Interface changes in a minibinder against a DUF952 protein

The target was a DUF952 domain-containing protein from Actinomycetes. The binding site was made mostly of helices and loops, and the binder was an 82-residue helical miniprotein.

Target sequence: MTIYHIAARSSWDAAVATGEYRVSTLEQSLDEVGFIHASFADQIAGTADRFYRPAAEAGVRLCVLVIDEDSVRAAGTEIREEAGNGQRFPHIYGPLATDCVTEVREAAFGADGAFRY

Starting binder: QNEPVREELRRILIRMIRRIQRRLRARAGGNRLAYAEDEDRLALAQYWLRKVEAGDYSLDATLSAIGPKDAEIVLRIYRANQ

Folding the sequences together gives this model.
Amino acid sequence: MTIYHIAARSSWDAAVATGEYRVSTLEQSLDEVGFIHASFADQIAGTADRFYRPAAEAGVRLCVLVIDEDSVRAAGTEIREEAGNGQRFPHIYGPLATDCVTEVREAAFGADGAFRY
Amino acid sequence: QNEPVREELRRILIRMIRRIQRRLRARAGGNRLAYAEDEDRLALAQYWLRKVEAGDYSLDATLSAIGPKDAEIVLRIYRANQ
């Protein structure tokens, strides 16, 4: 199953150099939060609107990490579905090995305000 | 909207910016990828500070930006002023 994470491009680039992505949100680390926030496909737009539009407005380049859930679990990392904002979201309880990311899509808010990736 | 909340957010964001600026100075001439990460974090923290100073911020989104311990302090102030 595929899950998604919205990331700063700079954070992804740094993770490639070490082999490990450890950012929960743009401002908070895995160590601070205890897990990495992720989304199902139908949750991405809402997550971007609520939490990532400010970053785009601040000039941060964004991307979407396309994550193979089975690869994450095979690497020994737990994924839990937990409640947030009236929905259930996937949370990655540990570092995300960059090998578990199958695609990195450039992302941005269009002129119409819609998040595209 | 809630002036005590806004003032606490302002103080938190100023501390965050100062910490990031110290890291950027320490990284100067070093790891370019870590430096680029901190440049993005600085830009975002400065953005949030401007929104908070203007009174034009989402509490939910700003709490996500400042970390759990600081968010707890802000929420306590928020509840006390309801």
């Amino acid at each position: 199953m595929t899950i998604y994470h919205i990331a700063a491009r700079s954070s992804w680039d740094a993770a490639v150099a070490t082999g490990e992505y450890r950012v929960s949100t743009l401002e908070q680390s895995l160590d601070e939060v205890g897990f990495i926030h992720a989304s199902f496909a139908d949750q991405i737009a809402g997550t971007a609107d609520r939490f990532y539009r400010p970053a785009a407005e601040a000039g941060v380049r964004l991307c979407v990490l396309v994550i193979d859930e089975d690869s994450v679990r095979a690497a020994g990392t737990e994924i839990r579905e937990e409640a947030g904002n009236g929905q259930r979201f996937p949370h990655i309880y540990g570092p995300l090995a960059t090998d578990c990311v199958t695609e990195v899509r450039e992302a941005a808010f269009g002129a119409d305000g819609a998040f595209r990736y | 909207q809630n002036e005590p909340v806004r003032e606490e957010l302002r103080r938190i964001l100023i501390r965050m910016i100062r910490r990031i600026q110290r890291r950027l100075r320490a990284r100067a001439g070093g790891n370019r990828l870590a430096y680029a990460e901190d440049e993005d974090r600085l830009a975002l923290a400065q953005y949030w500070l401007r929104k908070v100073e203007a009174g034009d911020y989402s509490l939910d989104a700003t709490l996500s930006a400042i970390g759990p311990k600081d968010a707890e302090i802000v929420l306590r102030i928020y509840r006390a002023n309801q």

All the structures and outcomes here were computed, and none was checked at the bench.

At the start, binder helix 2 ran from target S10, S11 and A14, past the loop residues L26 and E27, to the target's helical stretch from P54 to A58. Binder helix 3 met target E27, Q28, R50 and F51. Each round changed the best design so far and was compared with it, and changes were carried forward only when predicted binding improved.

In round 1, under A65->T, predicted binding was essentially unaffected. Binder A65, in helix 3, rested against target E27, and threonine did the same. Nearby, binder D60 picked up contact with target F51, and binder L63 and S64 gained backbone hydrogen bonds to target Q28 and T25, without any clear benefit.

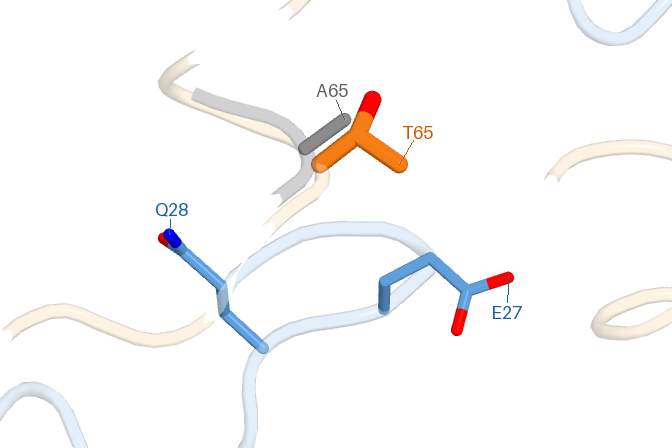
A65->T beside target E27 and Q28, with the old side chain in gray, the new one in orange and target residues in blue. Here and below, any dashes link polar atoms that lie close in one sampled model; the text counts only contacts that most of the models share.

In round 2, D40->S was predicted to leave a far poorer binder than the best design so far. Binder D40, in helix 2, had hydrogen-bonded to target S10 and packed against target V60. The serine variant could not be placed reliably on the target. A plausible reading is that serine was too short, or too weak an acceptor, to replace the carboxylate.

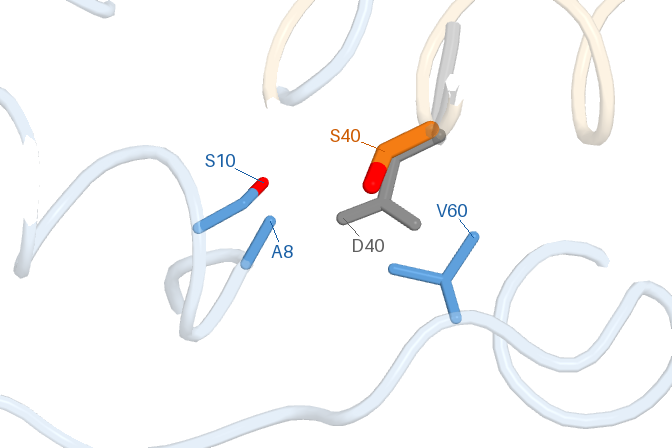
D40->S, with the variant laid onto the earlier design's pose near target A8, S10 and V60.

Round 3 set A54->N with L75->V against the best design so far, and predicted binding came out a tie. These binder positions, in helices 2 and 4, had no consistent contact with the target before or after, which probably explains why they mattered so little.

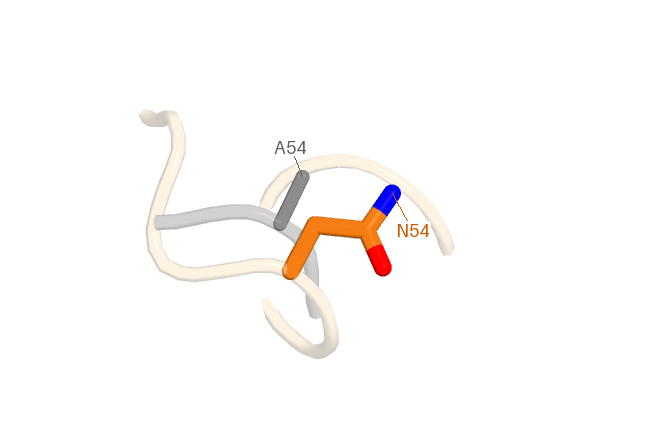
A54->N, with no target residue close enough to be drawn.

In round 4, D60->A was evaluated, and the predicted effect on binding was neutral. Binder D60, in helix 3, had formed a salt bridge with target R50, whereas alanine only grazed target F51. A backbone hydrogen bond to target Q28 also moved from binder S64 to A65. The salt bridge seemed dispensable, as ion pairs often are when water competes for both partners.

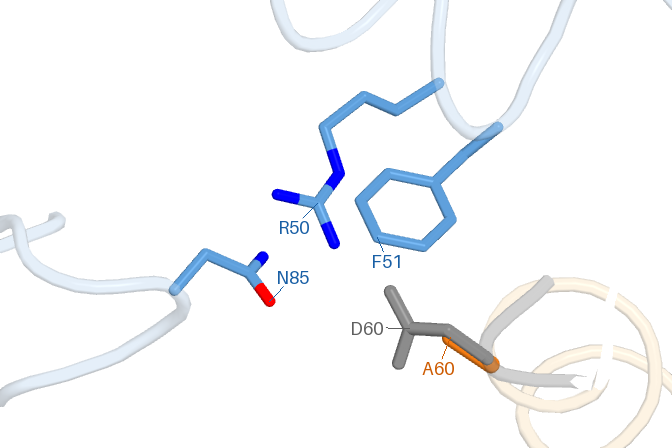
D60->A with target R50, F51 and N85.

Under L33->P in round 5, modelled binding stayed about the same. Binder L33, in helix 2, had leaned on target D13 and A14, and proline kept only the A14 contact. Proline often disrupts helices, but it was tolerated here, perhaps because the position lay at the edge of the interface.

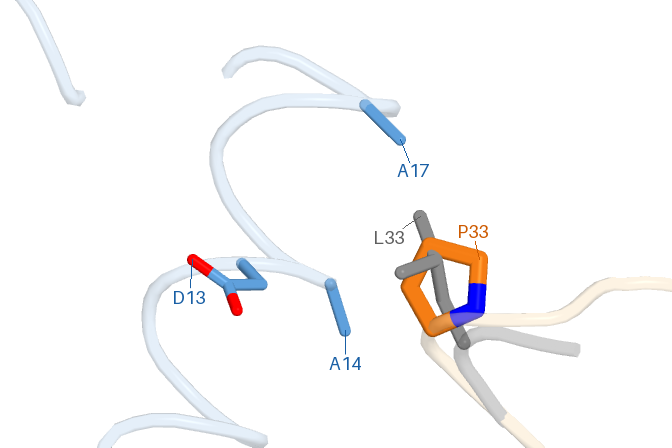
L33->P near target D13, A14 and A17.

In round 6, L44->M together with A65->R was predicted to leave binding much as it was. In binder helix 2, methionine kept leucine's contacts with target E27, P54 and A55 and exchanged target L26 for V60. The arginine formed a salt bridge with target E27 and a hydrogen bond to the backbone of target F51.

Meanwhile, binder E37 lost its hydrogen bond to target S11, binder D60 its salt bridge to target R50, and binder S64 its packing against target F51. The gains and losses may have cancelled.

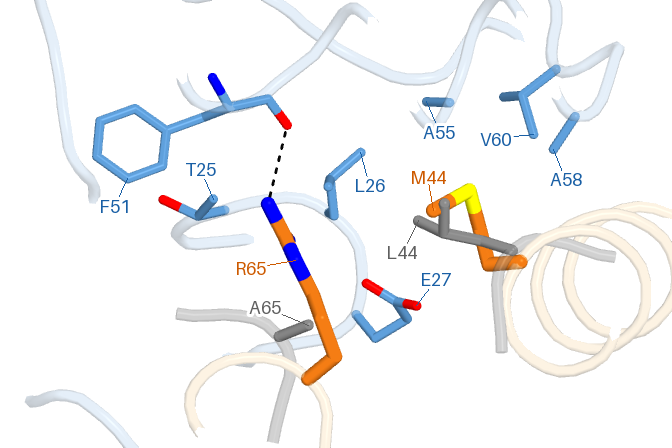
L44->M and A65->R among target T25, L26, E27, F51, A55, A58 and V60.

Round 7 matched S64->T against the best design so far, and the prediction was a draw. In binder helix 3, threonine packed against target F51 as serine had, while the backbone hydrogen bond to target Q28 passed to binder A65. An extra methyl group apparently made little difference.

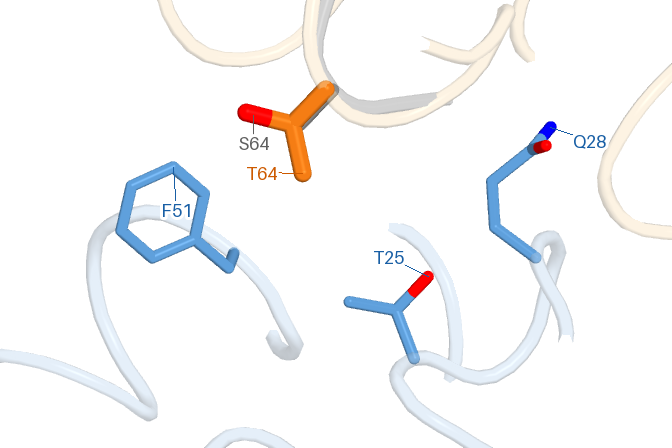
S64->T with target T25, Q28 and F51.

In round 8, E37->T was assessed for binding, and the computed call was strongly unfavorable. Binder E37, in helix 2, had lain against target S10, S11 and A14 and hydrogen-bonded to S11. Threonine hardly reached any of them, and a new hydrogen bond from binder R41 to the backbone of target L26 did not compensate. This patch probably needed glutamate's reach and its ability to accept a hydrogen bond.

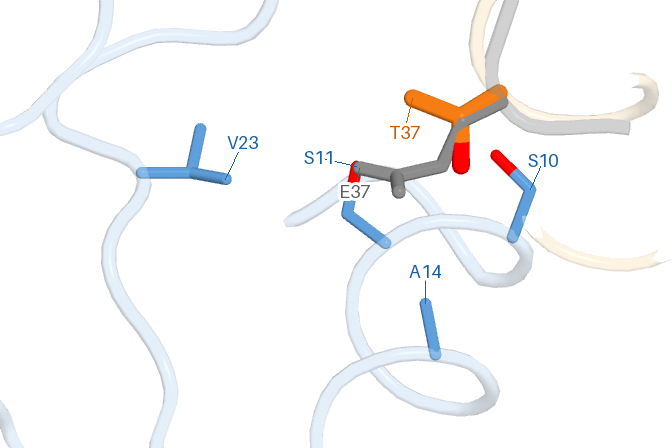
E37->T facing target S10, S11, A14 and V23.

Under L44->Y in round 9, predicted binding was better, and the change was carried forward. Tyrosine touched the same target residues as leucine: L26, E27, P54 and A55. Around it, binder M16 and R41 came into contact with target E27 as binder A65 lost it, and binder L63 gained a backbone hydrogen bond to target Q28. The larger aromatic side chain may have filled the space between the target's loop and helix more completely than leucine or methionine.

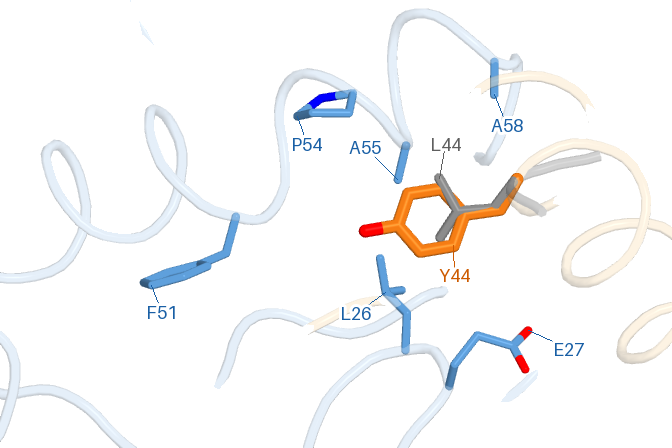
L44->Y among target L26, E27, F51, P54, A55 and A58.

In round 10, A61->E was predicted to leave binding about level with the best design so far, which now carried Y44. Binder A61, in helix 3, only brushed target R50 and F51, and glutamate only brushed target D49 and R50. No salt bridge formed, so having an opposite charge nearby was not enough.

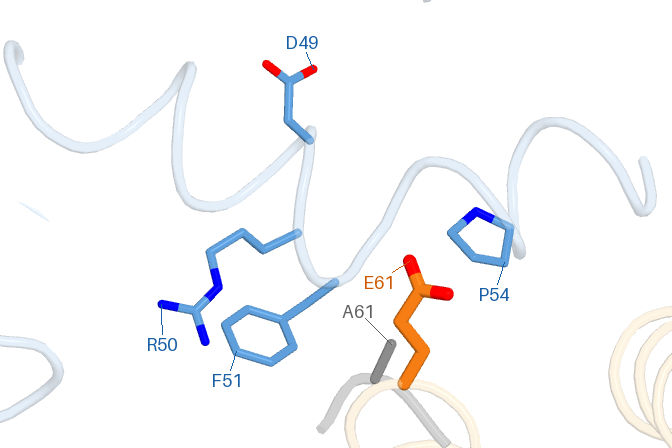
A61->E near target D49, R50, F51 and P54.

Round 11 tested G67->Y, and the predicted advantage went to the best design so far. Binder G67, in the loop after helix 3, had made glancing contact with target Q28 and E32, and tyrosine made equally faint contact with target E27 and E32. The contacts did not explain the loss, though the loop may have needed backbone angles that glycine adopts more easily.

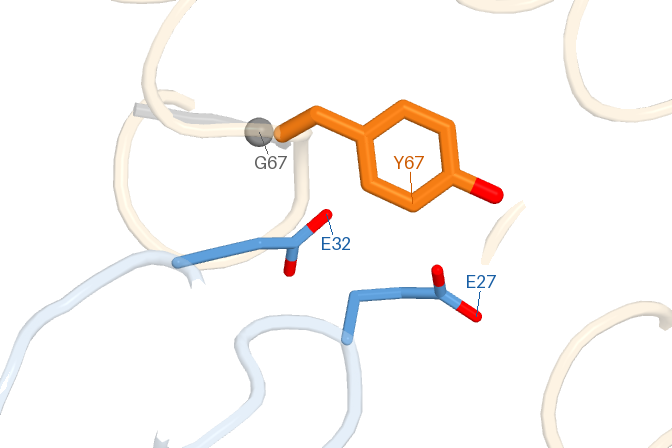
G67->Y beside target E27 and E32.

In round 12, D60->E was evaluated, and the computed verdict on binding was neutral. Glutamate preserved the salt bridge to target R50 and added packing against target F51. Together with the earlier alanine result, this suggested that neither charge nor length mattered much at this binder position.

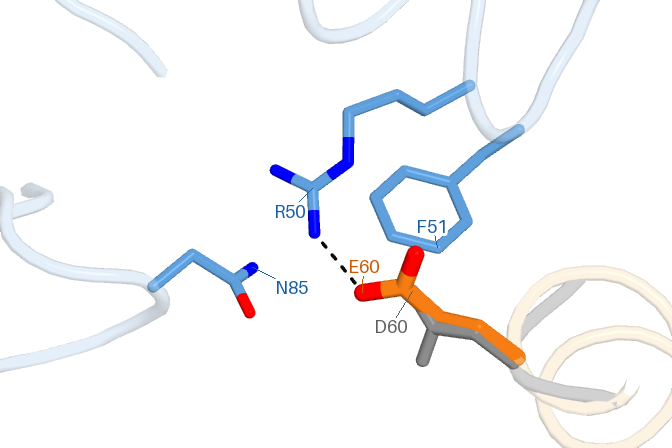
D60->E with target R50, F51 and N85.

Under W48->L in round 13, modelled binding improved, and the change was kept alongside Y44. Binder W48, in helix 2, had hydrogen-bonded to target E27 in the starting design, but by now it only rested on target P54. Leucine scarcely touched that proline.

Elsewhere, binder A61 settled against target F51 and P54, and binder R41 hydrogen-bonded to the backbone of target L26. Binder E37 lost contact with target A14, and binder L63 and P68 lost theirs with target Q28. Removing the bulky indole may have let the helices seat better, since leucine itself offered little contact.

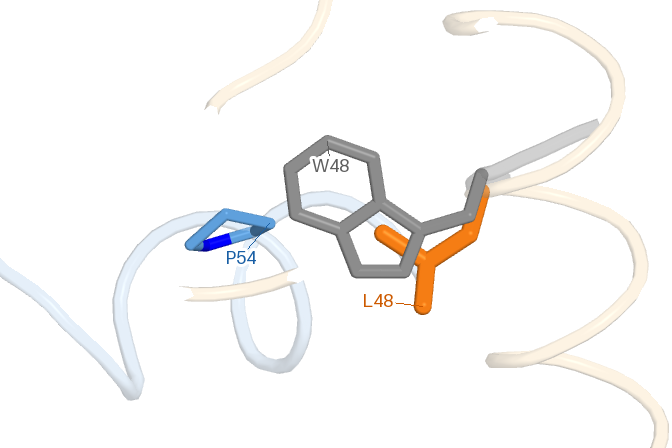
W48->L next to target P54.

In round 14, Y44->H was predicted to give a much poorer binder than the best design so far. Tyrosine had sat against target L26, E27, P54 and A55, and with histidine no dependable binding arrangement emerged. Histidine is smaller than tyrosine and more polar than leucine or methionine, so the likely requirement was hydrophobic bulk, which a ring alone did not supply.

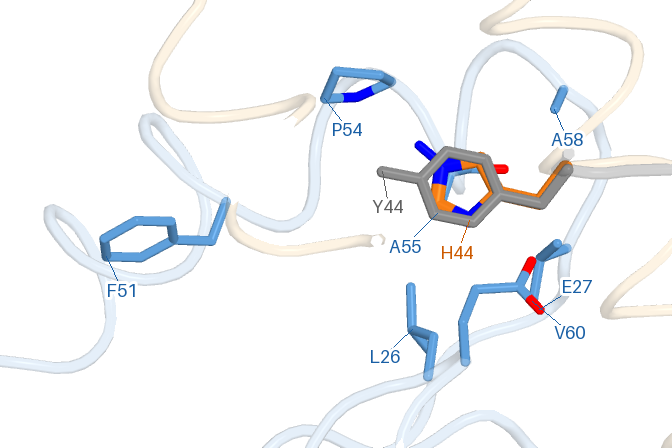
Y44->H, with the variant laid onto the earlier design's pose among target L26, E27, F51, P54, A55, A58 and V60.

Round 15 compared S64->D plus I66->V with the best design so far, and predicted binding was about even. Binder S64 by then had a backbone hydrogen bond to target T25, and aspartate instead packed against target T25 and F51. Further along binder helix 3, valine retained isoleucine's backbone hydrogen bond to target Q28. Binder A45 also gained a backbone hydrogen bond to target E27. Neither change was kept.

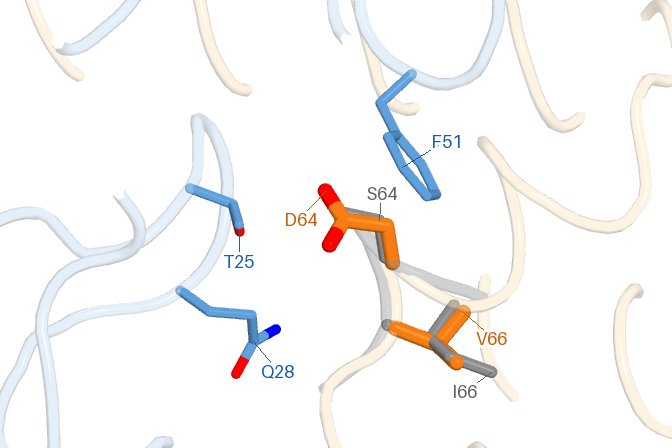
S64->D and I66->V with target T25, Q28 and F51.

In round 16, I66->Y was assessed, and the predicted effect on binding was sharply unfavorable. The backbone hydrogen bond to target Q28 survived, and binder S64 gained one too. However, binder M16 came off target E27, binder R41 lost its bond to target L26, and binder D60 came off target F51. Such scattered losses suggested that the large ring had disturbed how the binder's helices sat together.

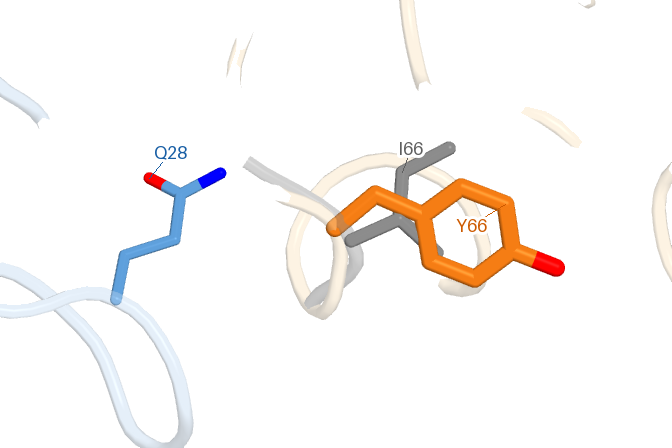
I66->Y beside target Q28.

Under E37->W combined with I66->T in round 17, predicted binding was far worse. Binder E37 had contacted target S10 and hydrogen-bonded to target S11, and binder I66 had made its backbone bond to target Q28. The variant had no trustworthy placement from which to read new contacts. Losing the glutamate would fit round 8, but a polar residue at binder position 66 could also have hurt, and the effects could not be separated.

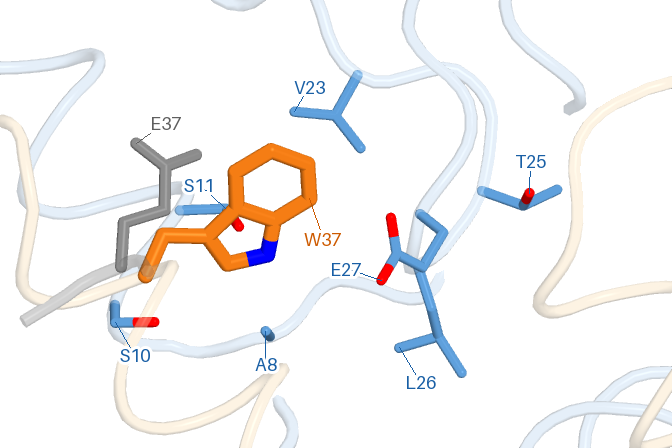
E37->W among target A8, S10, S11, V23, T25, L26 and E27.

In round 18, Y35->D with S64->F was predicted to make a better binder than the best design so far, and both were kept. Binder position 35, in helix 2, had no lasting target contact in either form. Phenylalanine replaced serine's backbone hydrogen bond to target T25 with packing against target T25, H37, F51 and Y52, while binder A65 stopped packing against target E27.

Reaching further into this aromatic patch than threonine or aspartate had is an appealing explanation. Still, neither change was tried alone, so the gain belonged to the pair.

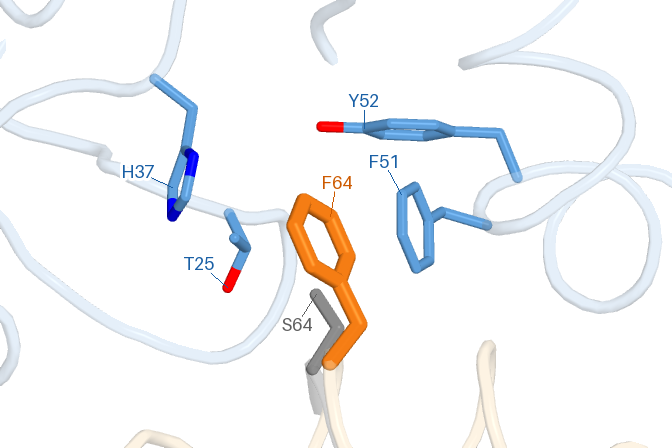
S64->F among target T25, H37, F51 and Y52.

The best design overall carried Y35->D, L44->Y, W48->L and S64->F. It was predicted to bind far better than the start, and its interface was modelled with confidence.

Final binder: QNEPVREELRRILIRMIRRIQRRLRARAGGNRLADAEDEDRLAYAQYLLRKVEAGDYSLDATLFAIGPKDAEIVLRIYRANQ

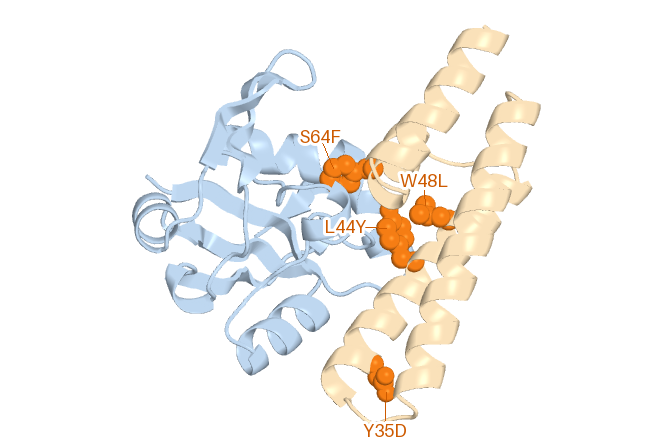
The whole final complex, with the target in pale blue, the binder in pale orange and the side chains that differ from the start as orange spheres.

On binder helix 2, the predictions favored acidic hydrogen-bond acceptors at E37 and D40, facing target S11 and S10, and a large, mostly hydrophobic side chain at position 44, with tyrosine the best of those tried. At binder position 48 they preferred leucine to the bulkier tryptophan. Binder Y47 lay against target P54, E57 and A58 in both the starting and final designs, but its importance was never tested.

On binder helix 3, they favored phenylalanine at 64 against the target's aromatic patch, at least in company with binder D35, and a branched aliphatic residue at 66, whose backbone bonded to target Q28. Binder positions 33, 60, 61 and 65 tolerated the substitutions tried, and making or breaking salt bridges brought little predicted change. What the predictions argued against in the binder was short side chains at 37 or 40, histidine at 44, and a bulky ring in place of I66 or the loop glycine G67.